Interviewer: What surface does this antibody Fv cover?

Designer: A mostly helical face of the bacterial ATP synthase delta subunit, where arginines surround a hydrophobic patch, plus an adjoining loop. All structures and outcomes here are computed predictions, untested by experiment.

Interviewer: The target sequence is: MKITKQARRHAKRLFQACLVNGLPDEQKMRATVSAVAERQPRGYLAILTHFQRLARLELARRKATIESAAPLSAAVREALQAHLVRRHGEGLRFEFLPNPSLIGGLRIQVGSNVYDGSLRARLRELEEKLAR

The starting design is: VH: EVQLQQSGPELVQPGASVKISCKTSGYTFTDEEMHWVKQSHGKSLEWIGGIDPEDGTTSYKQSFKDKATLTVDKSSSTAYMELNSLTSEDSAVYYCATFYQDYWGQGTLVTVSA VL: DILLTQSPAILSVSPGERVSFSCRASQSVLVFLHWFQQRINGSPRLLIEYAKISFSGIPSRFSGSGSGTDFTLTINSVESEDIADYYCQQDYKLPLTFGSGTKLEIK

Folding the sequences together gives this model.
Amino acid sequence: MKITKQARRHAKRLFQACLVNGLPDEQKMRATVSAVAERQPRGYLAILTHFQRLARLELARRKATIESAAPLSAAVREALQAHLVRRHGEGLRFEFLPNPSLIGGLRIQVGSNVYDGSLRARLRELEEKLAR
Amino acid sequence: EVQLQQSGPELVQPGASVKISCKTSGYTFTDEEMHWVKQSHGKSLEWIGGIDPEDGTTSYKQSFKDKATLTVDKSSSTAYMELNSLTSEDSAVYYCATFYQDYWGQGTLVTVSA
Amino acid sequence: DILLTQSPAILSVSPGERVSFSCRASQSVLVFLHWFQQRINGSPRLLIEYAKISFSGIPSRFSGSGSGTDFTLTINSVESEDIADYYCQQDYKLPLTFGSGTKLEIK
Repeated sequence: MKITKQARRHAKRLFQACLVNGLPDEQKMRATVSAVAERQPRGYLAILTHFQRLARLELARRKATIESAAPLSAAVREALQAHLVRRHGEGLRFEFLPNPSLIGGLRIQVGSNVYDGSLRARLRELEEKLAR
Repeated sequence: EVQLQQSGPELVQPGASVKISCKTSGYTFTDEEMHWVKQSHGKSLEWIGGIDPEDGTTSYKQSFKDKATLTVDKSSSTAYMELNSLTSEDSAVYYCATFYQDYWGQGTLVTVSA
Repeated sequence: DILLTQSPAILSVSPGERVSFSCRASQSVLVFLHWFQQRINGSPRLLIEYAKISFSGIPSRFSGSGSGTDFTLTINSVESEDIADYYCQQDYKLPLTFGSGTKLEIK
């Protein structure tokens, strides 16, 4: 579907209006989509199409995927989550996946950022400092 | 630059009709609905109705269904509102505005006098 | 029809003061509430769309807040050019409706 400049502007403004403390509010977004779909103003399909794209991109940007060869303890998972929230902000959605093909370490993806082995490197640096 | 230029002020007798024009420029006329708004005595604004310039489909506030008729001329990028059977209660400033109300005409004063 | 009640009818303040305009809807309009300024002899001018989003070119002293039924327009530091009538408007449902307006006067 071709999305006009005006429809994109309104979809962006409407999406911004559904943010609470900078985070998308799912209940507000659902109610807003329903209201636009019911009213059916001219161009509403283009507005809703772009609105859904913005929502999908924001959710993807806030998705944090942590892959490991072996299961991580609850303590390690909590520490990783806290570290990633400090680095990337609140509102992250965490997914921990096994990946047996990894040759040791972690692969962490937050949105489009990929961190391969970086947490292992930090843990090794800490171990070296403690041995001194 | 987007412009909505309305026709000039009208002084009319009760029972007459008036047709107000709203000529547009600076955007594609068929991209946005045109809406009309009444403002009595510089007070609150009242929505009259809207028209889709592509196919001429209209919507009206119930109180204006028998008072106002909205039309468009795509070839001149001009919207029109006709008000019929005028009374003193119809004396007001009338505006045309794009659907998202980003752009407004300058207003047309209609005065219905004895 | 959705009734928008604006209060007070008149605000009289000194330059530099913070002022707030109230708009209350008779039923929820979610975020579909917009604020307009109308100077004397002028057409309405969009200030805030979707309750809190500033329209392009609007001075930063203007801000909006609220959702549902209770909405506020705020001018952080009033300037003399802000003398105008201020209206809220909903486009949640047809018919579109406007508040009765609040007149801002500068002492």

How do we refer to residues?

Designer: H: and L: mark the binder's heavy and light chains, and residues without a prefix are the target's. Numbering is sequential along each chain. Each variant is made from the running best and compared with it.

Interviewer: Is the H:Y100L variant, in CDR-H3, a stronger binder?

Designer: No, it is predicted to be far weaker. H:Tyr100 rests against His10, and with leucine there the model cannot place the binder confidently. A branched aliphatic side chain probably cannot replace the broad, flat surface that a ring offers histidine.

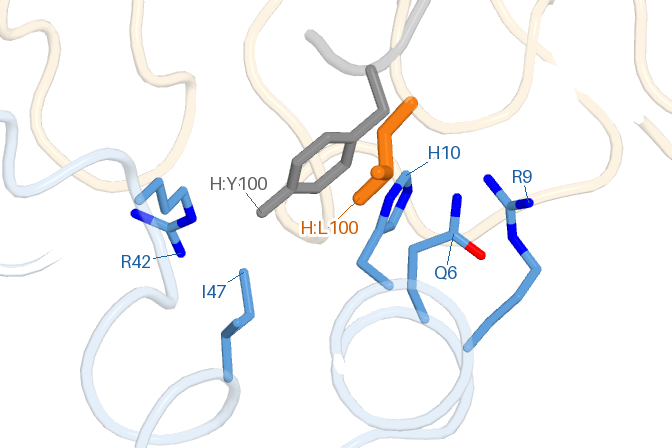
H:Y100L overlaid on the earlier pose near Gln6, Arg9, His10, Arg42 and Ile47, with the old side chain gray, the new one orange and target residues blue. Only one of the repeated predictions is pictured each time, with dashes for its possible hydrogen bonds; the text follows the consensus of the predictions, so the two can differ.

Interviewer: Would L:F32S, in CDR-L1, tighten or loosen the grip?

Designer: Loosen it greatly, the prediction says. L:Phe32 nestles among Leu14, Thr32, Ala35 and Val36, and the serine variant has no reliable binding arrangement. A small polar group would presumably leave that largely nonpolar patch uncovered.

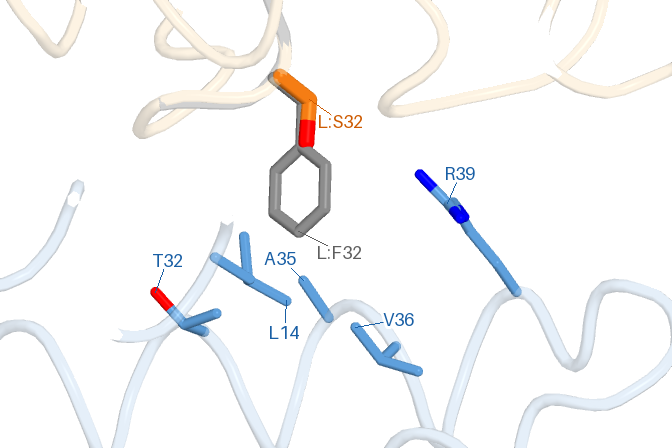
L:F32S overlaid on the earlier pose beside Leu14, Thr32, Ala35, Val36 and Arg39.

Interviewer: How do you rate H:Y100W?

Designer: Beneficial to predicted binding, so it becomes the running best. Where tyrosine meets only His10, tryptophan also touches Gln6 and Ile47 and makes a backbone hydrogen bond to Arg9. Elsewhere, the backbone of L:Ser54 gains a hydrogen bond to Arg13. Taken with the leucine result, this suggests the site rewards a large aromatic surface.

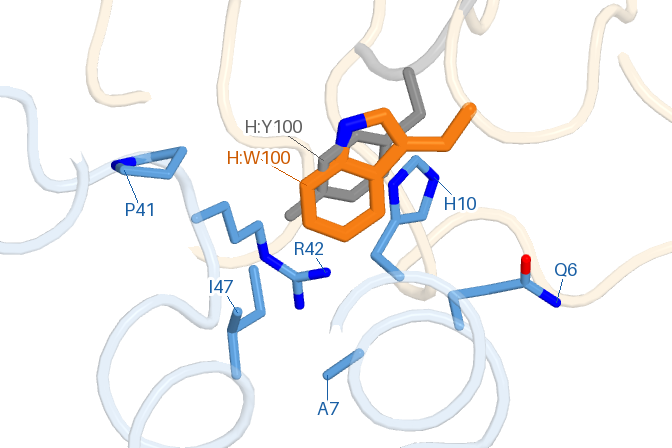
H:Y100W among Gln6, Ala7, His10, Pro41, Arg42 and Ile47.

Interviewer: In which direction does L:F32H move binding?

Designer: Sharply downward in the prediction. The phenylalanine's contacts with Leu14, Thr32, Ala35 and Val36 give way to an uncertain placement of the whole binder. A ring alone is apparently not enough: histidine is smaller and more polar, and its nitrogens may find few partners here.

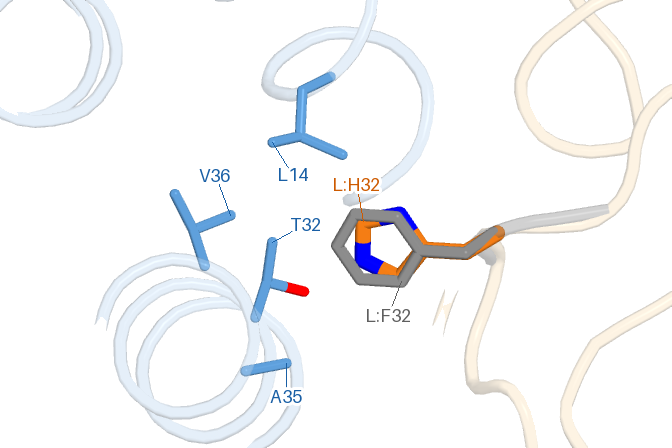
L:F32H overlaid on the earlier pose against Leu14, Thr32, Ala35 and Val36.

Interviewer: Does L:I53G, in CDR-L2, bring stronger binding than the running best?

Designer: No, predicted binding is about the same, and isoleucine stays. L:Ile53 lies across Arg13, Gln16 and Ala17, whereas glycine only grazes Arg13. Meanwhile H:Trp100 picks up contact with Arg42. Either that compensates, or the isoleucine contributes little despite what it touches.

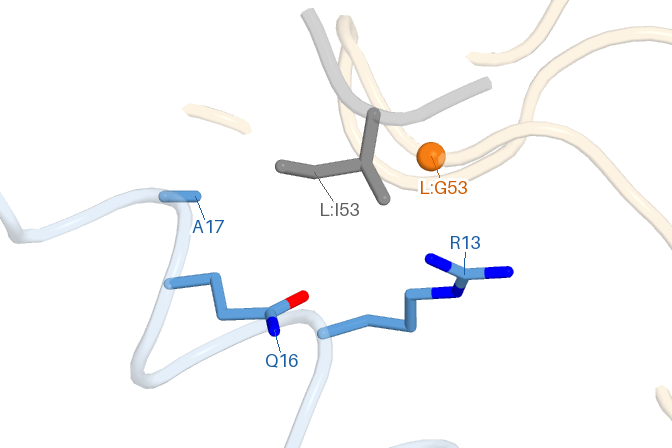
L:I53G beside Arg13, Gln16 and Ala17.

Interviewer: Is the L:L30F variant, in CDR-L1, a stronger binder?

Designer: No, it is expected to bind much more weakly. Both side chains touch Ala31, so the local contact does not explain it. Farther off, H:Glu33 loses its hydrogen bond to the Arg42 backbone, and L:Phe55 comes away from Arg9. The bulkier ring may shift how the whole Fv sits.

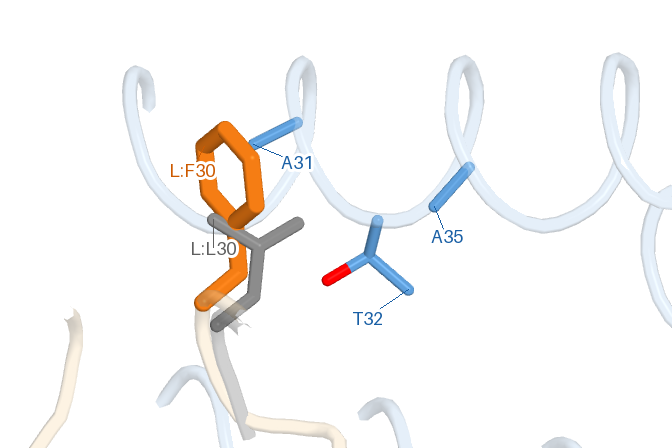
L:L30F next to Ala31, Thr32 and Ala35.

Interviewer: Would L:S54R, in CDR-L2, tighten or loosen the grip?

Designer: Loosen it, according to the model. The backbone hydrogen bond from L:Ser54 to Arg13 disappears, and the arginine finds no lasting partner. L:Ile53 also loses Ala17, and L:Phe55 loses Arg9. Adding positive charge near an arginine-rich helix plausibly pushes this loop away.

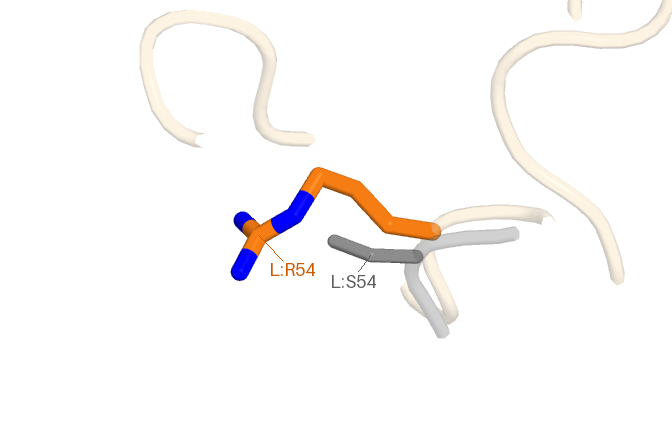
L:S54R, with no target residue close enough to be drawn.

Interviewer: How do you rate L:Y50E, in the same loop?

Designer: Very harmful to predicted binding. L:Tyr50 hydrogen-bonds to His10 and lies against His10, Arg13 and Leu14. With glutamate, no dependable pose emerges. An acid might seem a good match for Arg13, but L:Glu49 already pairs with it, and the ring's combination of packing and hydrogen bonding probably matters more.

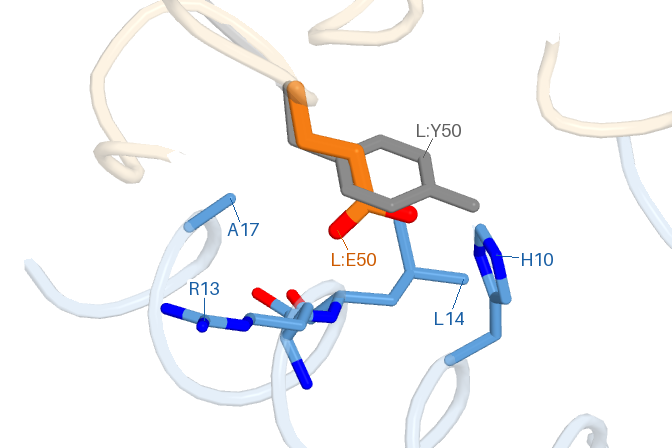
L:Y50E overlaid on the earlier pose near His10, Arg13, Leu14 and Ala17.

Interviewer: Which way does binding go with H:Q101T, in CDR-H3?

Designer: Neither way appreciably, as modelled, so glutamine is kept. H:Gln101 both touches Gln6 and hydrogen-bonds to it, while threonine keeps only the touch. That bond seems to be worth little, perhaps because water can satisfy the same groups.

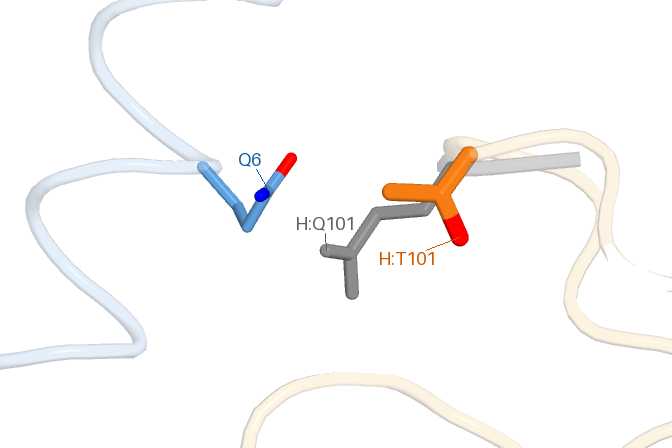
H:Q101T beside Gln6.

Interviewer: Does L:D91N, in CDR-L3, bring stronger binding?

Designer: No, it is predicted to roughly match the running best, which stands. L:Asp91 makes a backbone hydrogen bond to Arg39, while asparagine holds no consistent contact. However, Arg39 gains a salt bridge with H:Glu33 and contact with L:Leu94, and H:Trp100 reaches Pro41. The flexible arginine appears to trade partners at little cost.

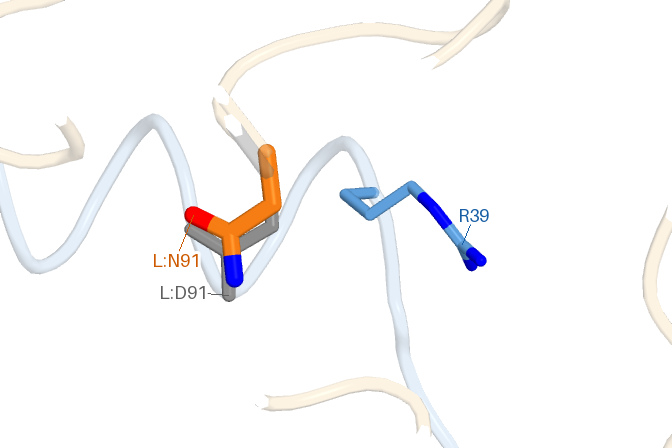
L:D91N near Arg39.

Interviewer: Is the L:L30D variant a stronger binder?

Designer: No, the prediction is far weaker. Leucine covers Ala31, and the aspartate variant fails to settle convincingly on the target. A carboxylate is a poor partner for alanine's methyl group. Since phenylalanine also fares badly, the position seems to need both nonpolar character and something like leucine's shape.

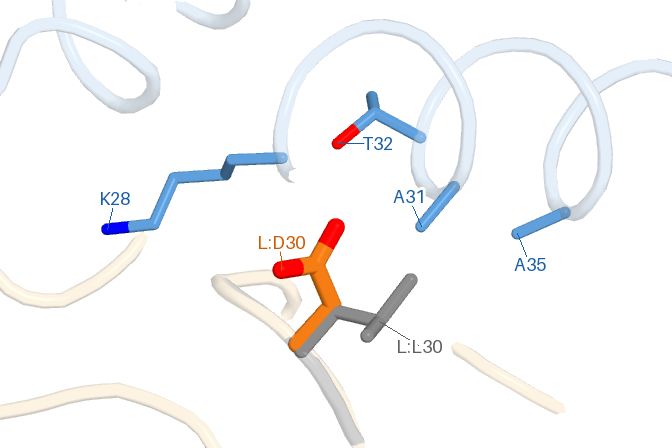
L:L30D overlaid on the earlier pose near Lys28, Ala31, Thr32 and Ala35.

Interviewer: Would L:F32W tighten or loosen the grip?

Designer: It is predicted to loosen it severely. Phenylalanine's seat on Leu14, Thr32, Ala35 and Val36 is replaced by a pose too uncertain to interpret. Tryptophan may simply be too large. With serine and histidine also losing, I infer a close fit in both size and polarity.

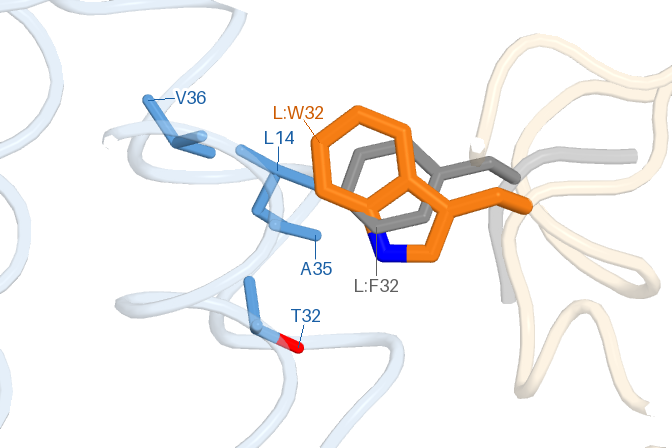
L:F32W with Leu14, Thr32, Ala35 and Val36.

Interviewer: How do you rate H:D52L, in CDR-H2?

Designer: Strongly detrimental to computed binding. Leucine still touches Arg42 but cannot form the aspartate's salt bridge. Across the interface, the L:Glu49 salt bridge to Arg9, the L:Ser54 bond to Arg13 and the L:Phe55 contact with Arg9 all go too. The charge pair at Arg42 may therefore help hold the entire Fv in position.

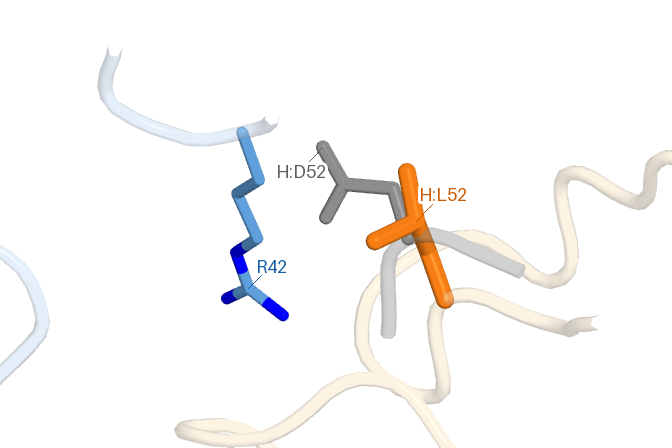
H:D52L against Arg42.

Interviewer: In which direction does H:F99Q, in CDR-H3, move binding?

Designer: Upward: predicted binding improves, and this becomes the running best. H:Phe99 has no stable contact with the target, whereas glutamine lies against Arg42 and hydrogen-bonds to its backbone. H:Trp100 also gains Pro41, though L:Ile53 loses Ala17. The amide likely suits the loop's exposed backbone, offering a hydrogen bond that phenylalanine's ring cannot.

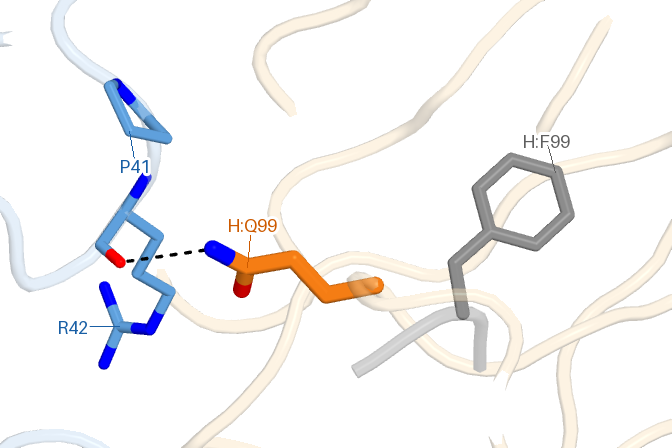
H:F99Q near Pro41 and Arg42, with the old binder overlaid on the new pose.

Interviewer: Which design is best overall?

Designer: The one carrying H:Y100W+H:F99Q. It is predicted to bind far better than the start, although its modelled interface is only moderately confident.

Its sequence is: VH: EVQLQQSGPELVQPGASVKISCKTSGYTFTDEEMHWVKQSHGKSLEWIGGIDPEDGTTSYKQSFKDKATLTVDKSSSTAYMELNSLTSEDSAVYYCATQWQDYWGQGTLVTVSA VL: DILLTQSPAILSVSPGERVSFSCRASQSVLVFLHWFQQRINGSPRLLIEYAKISFSGIPSRFSGSGSGTDFTLTINSVESEDIADYYCQQDYKLPLTFGSGTKLEIK

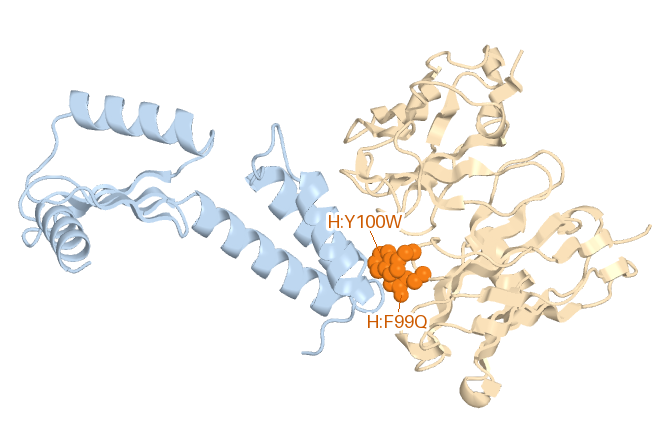
The whole final complex, with the target pale blue, the binder pale orange and side chains that differ from the start as orange spheres.

Interviewer: So what does this target want from a binder?

Designer: The predictions favor aromatic side chains matched to their sites. That means tryptophan at H:100, spanning His10, Pro41 and Ile47; tyrosine at L:50, against His10, Arg13 and Leu14; and phenylalanine at L:32, on the patch around Leu14 and Val36. Leucine at L:30 suits Ala31.

They also favor polar partners around Arg42, notably aspartate at H:52 for its charge and glutamine at H:99 for its backbone. Arg9 and Arg13 pair with L:Glu49, and Arg9 also with H:Asp102, though no variant tests those acids. L:53, L:91 and H:101 each tolerate the one substitution tried.

The predictions argue against changing size or polarity at L:30 and L:32, giving up the ring at L:50 or H:100, removing the acid at H:52, or placing arginine at L:54, close to the target's own positive charges.